The target is the co-chaperone DjlA N-terminal domain-containing protein from Desulforamulus.

Target sequence: MELFKTLEDRIIYVETLTSIATSGEKITESQKMVVYNILKNYGIPEEYASRIWSKVQKKYSIEEILQPMEALDPNIKLLLVQELVMIFLVSGKYKDEKAKLLQICKMLNINIKLEAIKEHVTNALKEMEQNKTKA

Starting binder sequence: MSRKLAYAVMLVTRMAIVINAAKSPDTEEERNFIKNQARAVLSELEKLDEETVRKVIEIFGLTPEEFERGLEKLREIIASN

Modelled complex:
């Protein structure tokens, strides 16, 4: 992932993504699978998995979760929202998490409407599903 | 799906978001945000190898010409005042 200059930047991004994606009173098995897939997709060395899980379980506020993003390239902020939308659409939680996504967009100063992001991510998911059957 | 191809899918999705947003920005701050995103996504798209590009455009049902037109739209957004 050339977007992340260092492994630490990639770990910070993944910690943020997984903390938001699994926020709630308890961690479900489907949420564990989401975290596992994210770690695999970003090539996070297994030795950092416990660090990420520790942060996820501490139930930090959204402000605390997003604070480390200030150290990252600001262009990563739209990517974070894109991925959260995808995760919540795939897990069937988008409607329930929409208000949180709007709060995140405001806090990160994302100057693109959330519904436009959702529409394009929905199309990408549809296209990926269609190609899966062609392969 | 490979990590490289999954990332390319996210980049093409980001390109579509940026191009659509560029049609009607409300403020100078929004325009500048969109230009910065266009620069970032174009830079990353241009780093993709040919095989990855071929695979990602096939996923989206694009022709190579349609993909190149998308890149040109990003360049137009970057150059706009």
């Amino acid at each position: 992932m050339e977007l992340f200059k260092t492994l630490e930047d990639r770990i910070i991004y993944v910690e943020t993504l997984t903390s938001i994606a699994t926020s709630g009173e308890k961690i479900t098995e489907s949420q564990k699978m989401v975290v596992y897939n994210i770690l695999k997709n970003y090539g996070i060395p297994e030795e950092y998995a416990s660090r990420i899980w520790s942060k996820v379980q501490k139930k930090y506020s959204i402000e605390e979760i997003l604070q480390p993003m200030e150290a990252l390239d600001p262009n990563i902020k739209l990517l974070l929202v894109q991925e959260l939308v995808m995760i919540f659409l795939v897990s069937g939680k988008y409607k329930d998490e929409k208000a949180k996504l709007l709060q995140i967009c405001k806090m990160l100063n994302i100057n693109i409407k959330l519904e436009a992001i959702k529409e394009h991510v929905t199309n990408a998911l549809k296209e990926m599903e269609q190609n899966k059957t062609k392969a | 799906m490979s990590r490289k191809l999954a990332y390319a899918v996210m980049l093409v999705t980001r390109m579509a978001i940026v191009i659509n947003a560029a049609k009607s920005p409300d403020t100078e701050e929004e325009r500048n945000f969109i230009k910065n995103q266009a620069r970032a996504v174009l830079s990353e798209l241009e780093k993709l190898d040919e095989e990855t590009v071929r695979k990602v455009i096939e996923i989206f049902g694009l022709t190579p010409e349609e993909f190149e037109r998308g890149l040109e739209k990003l360049r137009e957004i970057i150059a706009s005042n």

All structures and outcomes here come from comparing predicted complexes, and none is measured.

## Variant 1

Problem: Does the binder change P25->A enhance predicted binding over the baseline, the best design so far?

Solution: Yes, it enhances predicted binding. Neither side chain at this loop position steadily touches the target. Binder R3 gains a hydrogen bond to the backbone of target N41, so any benefit is probably indirect. A25 is carried forward.

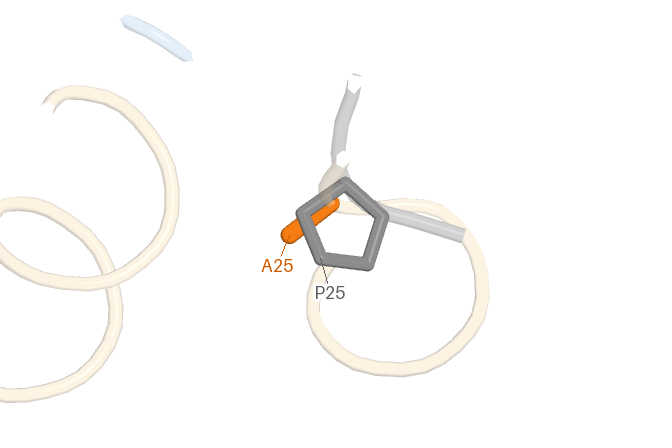
P25->A, with the old side chain gray and the new one orange; target residues, blue in close-ups, are too distant to appear. Dashes in these pictures mark polar contacts in a single prediction; the discussion ignores those that don't recur across predictions.

## Variant 2

Problem: If I introduce I59->M, does predicted binding go down?

Solution: Yes, it drops. In helix 3, I59 rests against target E127 and M128, whereas methionine keeps only M128. Binder M1 also loses target M128, and these losses may outweigh a new contact between binder T13 and target Q82.

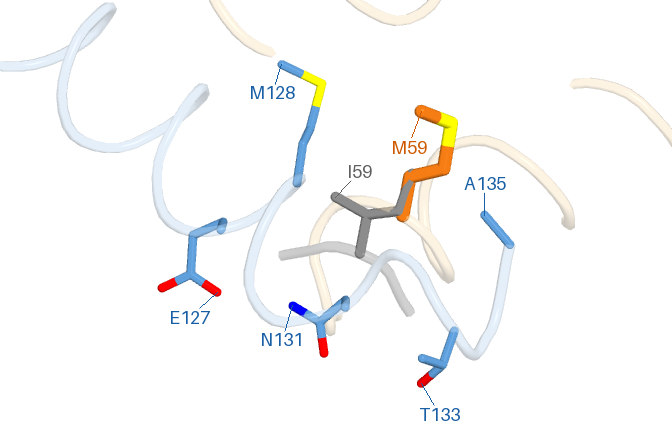
I59->M near target E127, M128 and N131.

## Variant 3

Problem: Determine whether E29->D retains, exceeds or falls short of the baseline's predicted binding.

Solution: It roughly retains it. E29, in helix 2, hydrogen-bonds to target N109 and lies against N111. The shorter aspartate only grazes N111, suggesting that the bond contributes little. The baseline keeps E29.

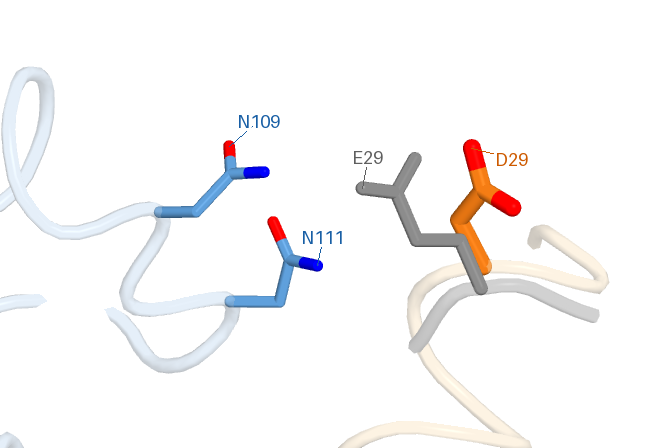
E29->D beside target N109 and N111.

## Variant 4

Problem: Does R14->L/N20->D/I59->M enhance predicted binding?

Solution: Yes, greatly. In helix 1, R14 touches only target L78, while leucine nestles against L78, L79 and Q82, with its backbone hydrogen-bonded to Q82. A nonpolar side chain plausibly suits this leucine patch better than a charged one. Binder D20 keeps asparagine's contact with target H120 and adds a hydrogen bond to it. Binder M59 again loses target E127, but now bonds through its backbone to N131.

No single change can take the credit, though the earlier setback with I59->M alone points toward the other two. All three enter the baseline.

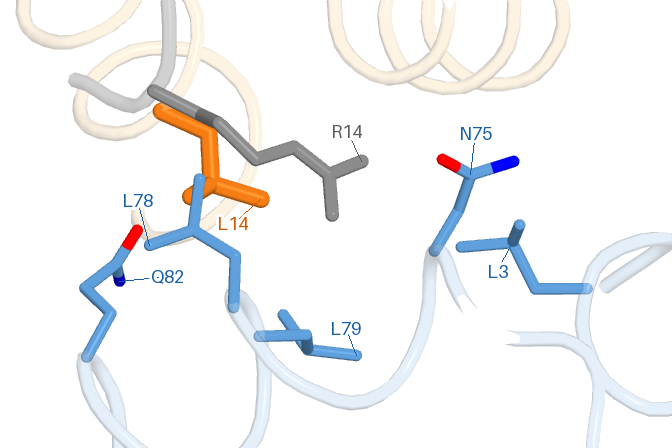
R14->L among target L78, L79 and Q82.

## Variant 5

Problem: If I introduce I17->M, does predicted binding go down?

Solution: Yes, it drops sharply. I17, in helix 1, fits among target Q82, I112, I117 and H120. With methionine the binder shifts, position 17 meets target F4 instead, and binder L14 loses target L79 and its bond to Q82. The site seems to prefer isoleucine's compact, branched shape to a longer, flexible chain.

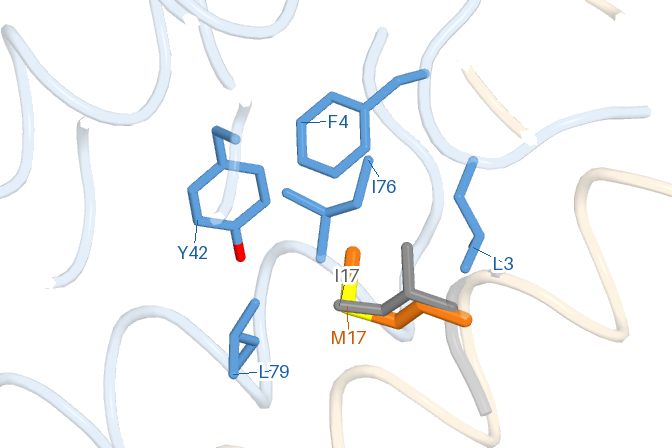
I17->M, with the old binder laid onto the new pose, near target L3, F4 and Y42.

## Variant 6

Problem: Determine whether L14->I/E44->H/K47->S retains, exceeds or falls short of the baseline's predicted binding.

Solution: It falls far short. Isoleucine branches closer to the backbone than leucine, and I14 stops packing against target L78 and Q82, though it keeps L79 and the backbone bond to Q82. In helix 2, H44 relieves a like-charge approach to target E2 but forfeits a hydrogen bond to that residue's backbone. Binder S47 loses lysine's salt bridge to the same E2. Any of these losses could contribute.

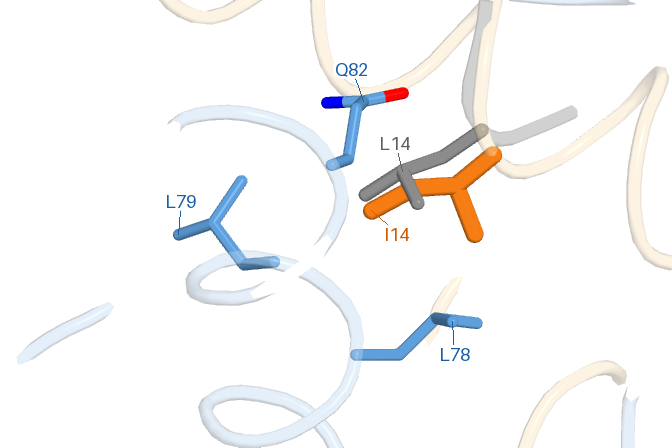
L14->I beside target L78, L79 and Q82.

## Variant 7

Problem: Does E58->W enhance predicted binding?

Solution: No, it greatly reduces it. E58, in helix 3, lies against target K134, while tryptophan meets N131 instead. Binder L14 also loses target L79. An acid may suit the nearby lysine better than a bulky ring does, although no salt bridge is modelled there.

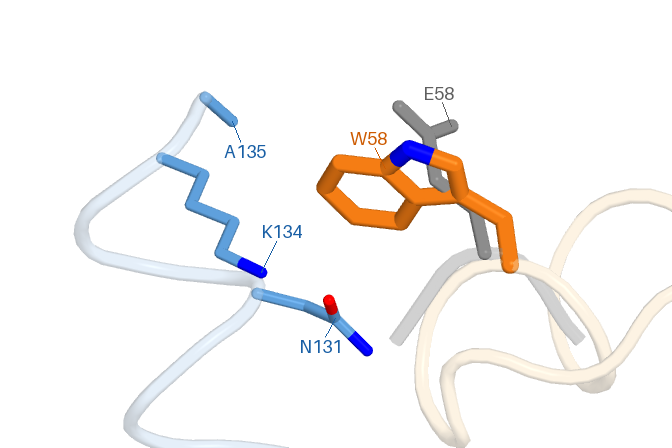
E58->W near target N131, K134 and A135.

## Variant 8

Problem: If I introduce D20->E, does predicted binding go down?

Solution: Yes, it drops steeply, and the binder can no longer be placed reliably. Binder D20 touches and hydrogen-bonds to target H120. Glutamate has the same charge but one more carbon, so length probably matters here, consistent with the starting design's short asparagine also fitting.

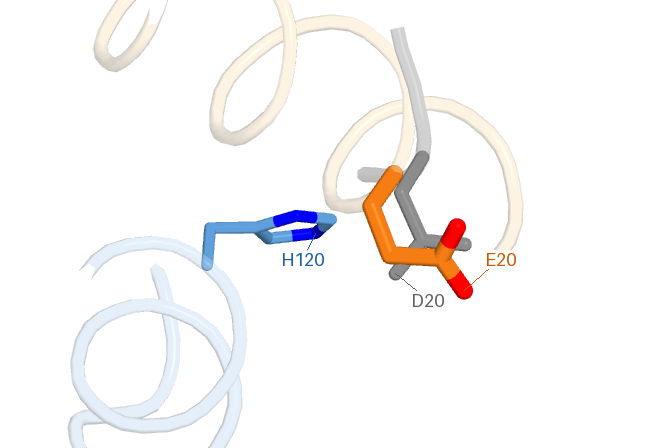
D20->E beside target H120.

## Variant 9

Problem: Determine whether S43->D retains, exceeds or falls short of the baseline's predicted binding.

Solution: It roughly retains it. S43, in helix 2, hydrogen-bonds to target E2, while aspartate makes no lasting contact. This bond near the target's N-terminus appears dispensable. The baseline keeps S43.

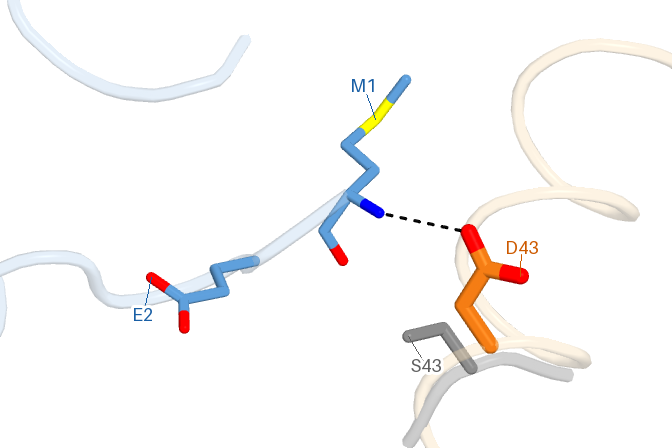
S43->D near target M1 and E2.

## Variant 10

Problem: Does E29->D enhance predicted binding on the present baseline?

Solution: No, predicted binding is essentially unaltered. Either acid at binder position 29 now merely brushes target N111, so little is at stake. The salt bridge between binder K47 and target E2 also disappears without evident cost. E29 stays.

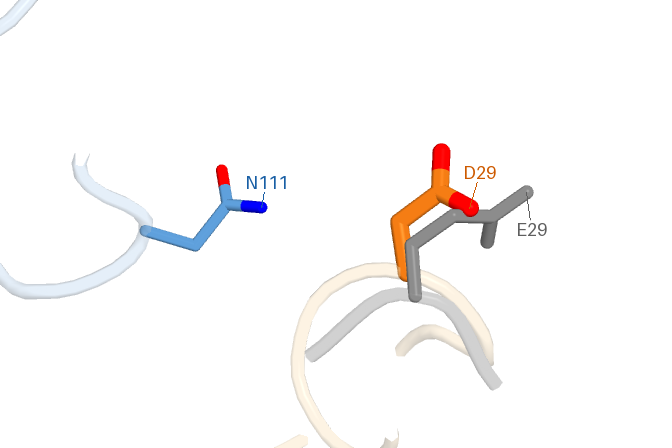
E29->D beside target N111.

## Variant 11

Problem: If I introduce M10->F/E30->I/E58->N, does predicted binding go down?

Solution: Yes, it drops heavily, leaving no dependable pose. In the baseline, binder M10 sits against target L79 and E83 and bonds through its backbone to Q82. Binder E30 skims target N111, and binder E58 touches target K134. A rigid ring at position 10 might crowd the interface, but the three effects cannot be separated.

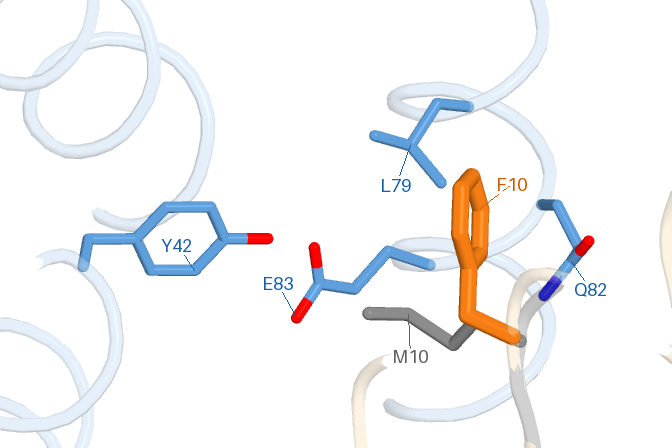
M10->F, laid onto the baseline's pose, near target L79, Q82 and E83.

## Variant 12

Problem: Determine whether M10->R retains, exceeds or falls short of the baseline's predicted binding.

Solution: It exceeds it. Arginine at this helix 1 position keeps methionine's contacts with target L79 and E83, packs against Q82 and forms a salt bridge with E83. Its long stem seems to stand in for methionine while its positive tip pairs with the acid. The backbone bonds from binder positions 10 and 14 to target Q82 disappear, and binder E44 gains a bond to the backbone of target L3. R10 joins the baseline.

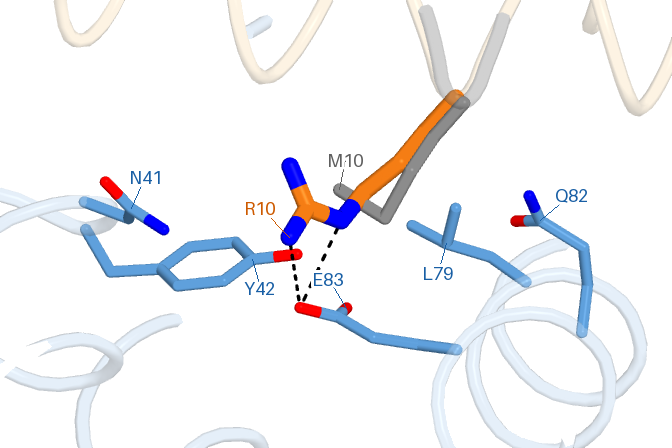
M10->R among target L79, Q82 and E83.

## Variant 13

Problem: Does V9->N/I17->V/E29->S enhance predicted binding?

Solution: No, it greatly reduces it, and the pose becomes uncertain. Asparagine puts a polar group where binder V9 meets nonpolar target M128. Valine is a carbon short of binder I17 and may underfill the site by target I112 and I117. Serine replaces binder E29, which in this baseline bonds to target N109. That bond has looked expendable, making the first two changes the likelier causes.

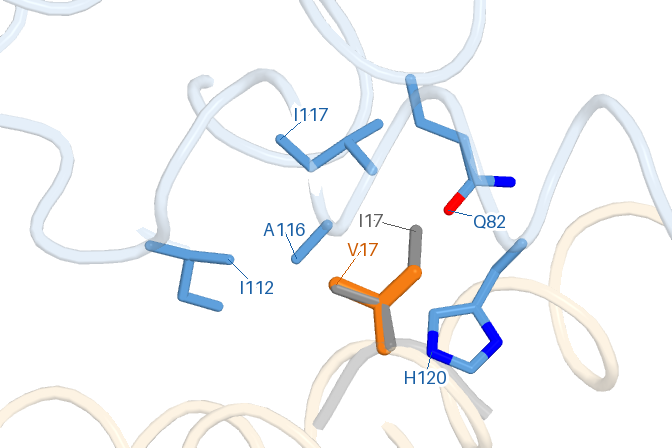
I17->V among target Q82, I112, I117 and H120.

## Variant 14

Problem: If I introduce R10->V/F33->W/F60->K, does predicted binding go down?

Solution: Yes, it drops markedly, and the binder shifts. Binder V10 keeps only target L79, giving up Q82 and the salt bridge to E83. In helix 2, W33 preserves phenylalanine's contacts with target L78, I110, N111 and I112 and adds a hydrogen bond to the N109 backbone. In helix 3, K60 loses phenylalanine's contact with target A124. The losses at 10 and 60 could explain the result, leaving tryptophan's own effect unknown.

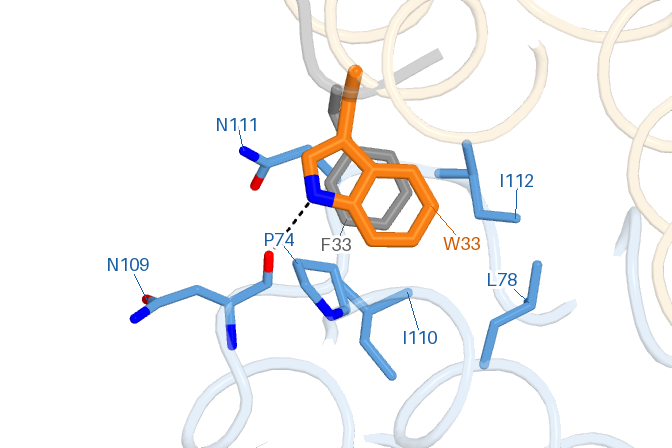
F33->W beside target L78 and N109 through I112.

## Variant 15

Problem: Determine whether R3->K/E44->P/M59->I retains, exceeds or falls short of the baseline's predicted binding.

Solution: It falls far short. Binder R3, in helix 1, covers target N41, Y42 and G43 despite the nearby positive charge of target R10, whereas lysine touches only K40. Binder P44 loses glutamate's hydrogen bonds to the backbone of target E2 and L3, and proline may also distort helix 2. Binder I59 keeps methionine's contacts with target M128 and N131, so suspicion falls mainly on the other two changes.

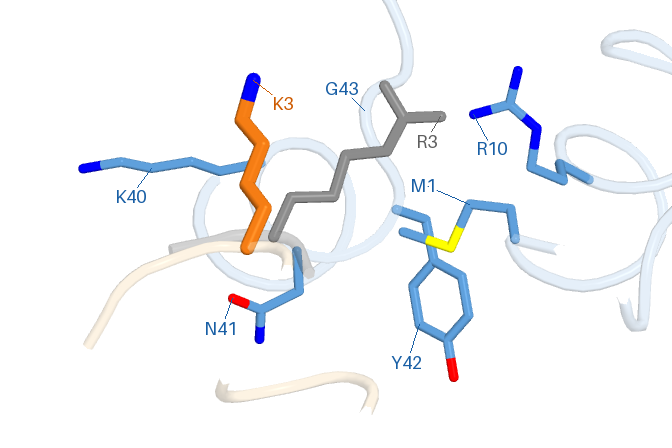
R3->K near target R10, K40, N41, Y42 and G43.

## Variant 16

Problem: Does T13->I enhance predicted binding?

Solution: No, predicted binding is about the same. Both side chains at this helix 1 position touch target Q82, V121 and A124. Both branch next to the backbone, so shape may matter more here than threonine's hydroxyl. The baseline keeps T13.

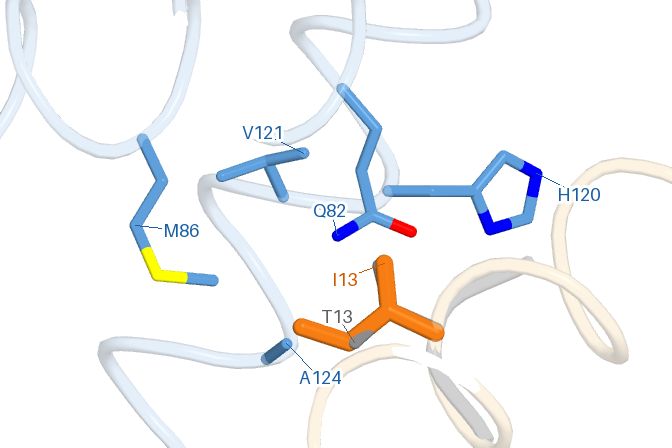
T13->I among target Q82, V121 and A124.

## Variant 17

Problem: If I introduce I17->M/E44->D/M59->I, does predicted binding go down?

Solution: Yes, it drops sharply. Binder M17 stays with target Q82, I117 and H120 this time but loses I112. The shorter D44 hardly reaches target E2 and L3, losing glutamate's bonds to their backbone. Binder I59 preserves methionine's contacts, while binder V9 loses target M128. I17->M is very costly alone and may account for much of this result.

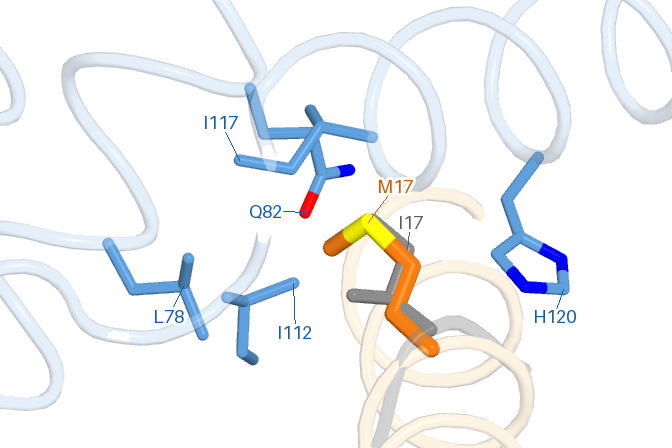
I17->M among target Q82, I112, I117 and H120.

## Variant 18

Problem: Determine whether A6->Q/E29->A/E30->L retains, exceeds or falls short of the baseline's predicted binding.

Solution: It falls far short, with no trustworthy pose. In the baseline, binder A6 and E30 only graze target N41 and N111, respectively, and binder E29 makes its seemingly dispensable bond to target N109. These light contacts do not explain so large a loss. Glutamine may crowd position 6, or removing two acids may unsettle helix 2.

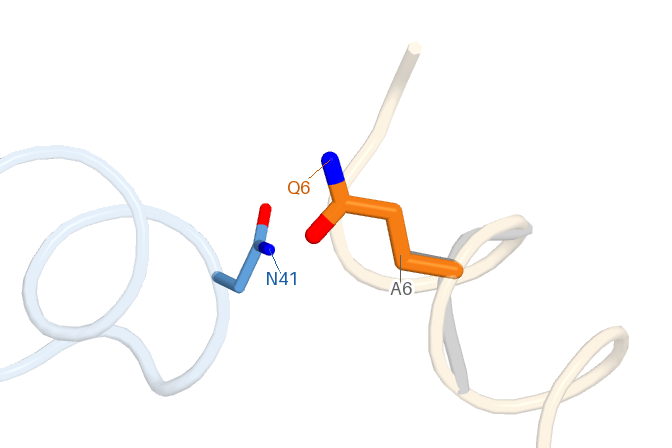
A6->Q, laid onto the baseline's pose, beside target N41.

## What the target wants

The best design is variant 12, which carries M10->R/R14->L/N20->D/P25->A/I59->M. It has a confidently modelled interface and is predicted to bind far better than the starting design.

Final binder sequence: MSRKLAYAVRLVTLMAIVIDAAKSADTEEERNFIKNQARAVLSELEKLDEETVRKVIEMFGLTPEEFERGLEKLREIIASN

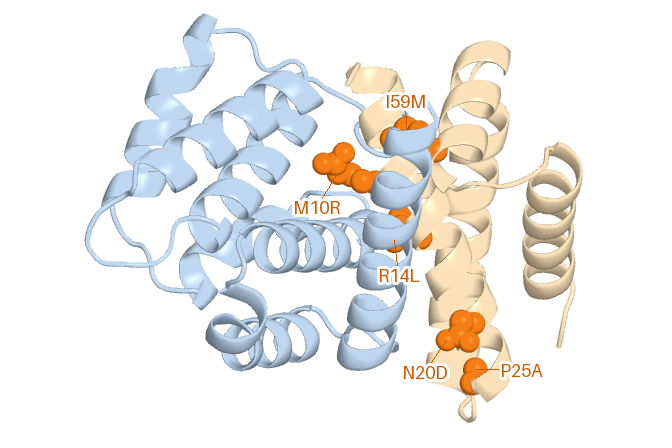
The final complex, with the target pale blue, the binder pale orange and the side chains that differ from the start as orange spheres.

The predictions favor a closely fitted helix 1. Binder position 10 does best with arginine, which covers target L79 and pairs with E83. They favor leucine at 14 against target L78 and L79, although that change is never tested alone. Position 17 calls for isoleucine among target I112, I117 and H120, and position 20 for a short hydrogen-bonding side chain such as aspartate beside H120. Position 13 accepts threonine or isoleucine, and alanine outperforms proline in the loop at 25.

Around this core, the favored design places nonpolar V9 and M59 on target M128, F33 on target L78 and I112, and F60 on target A124. Binder R3 covers target N41 through G43, and binder E44 reaches the backbone of target E2 and L3. Evidence for these comes from contacts and combined changes, so it is less certain, and methionine at 59 shows no benefit alone. The hydrogen bonds from binder positions 29 and 43 appear optional.

The predictions argue most clearly against methionine at 17, glutamate at 20 and tryptophan at 58. Near target H120, even a chemically conservative change in shape or length can cost the modelled binder its pose.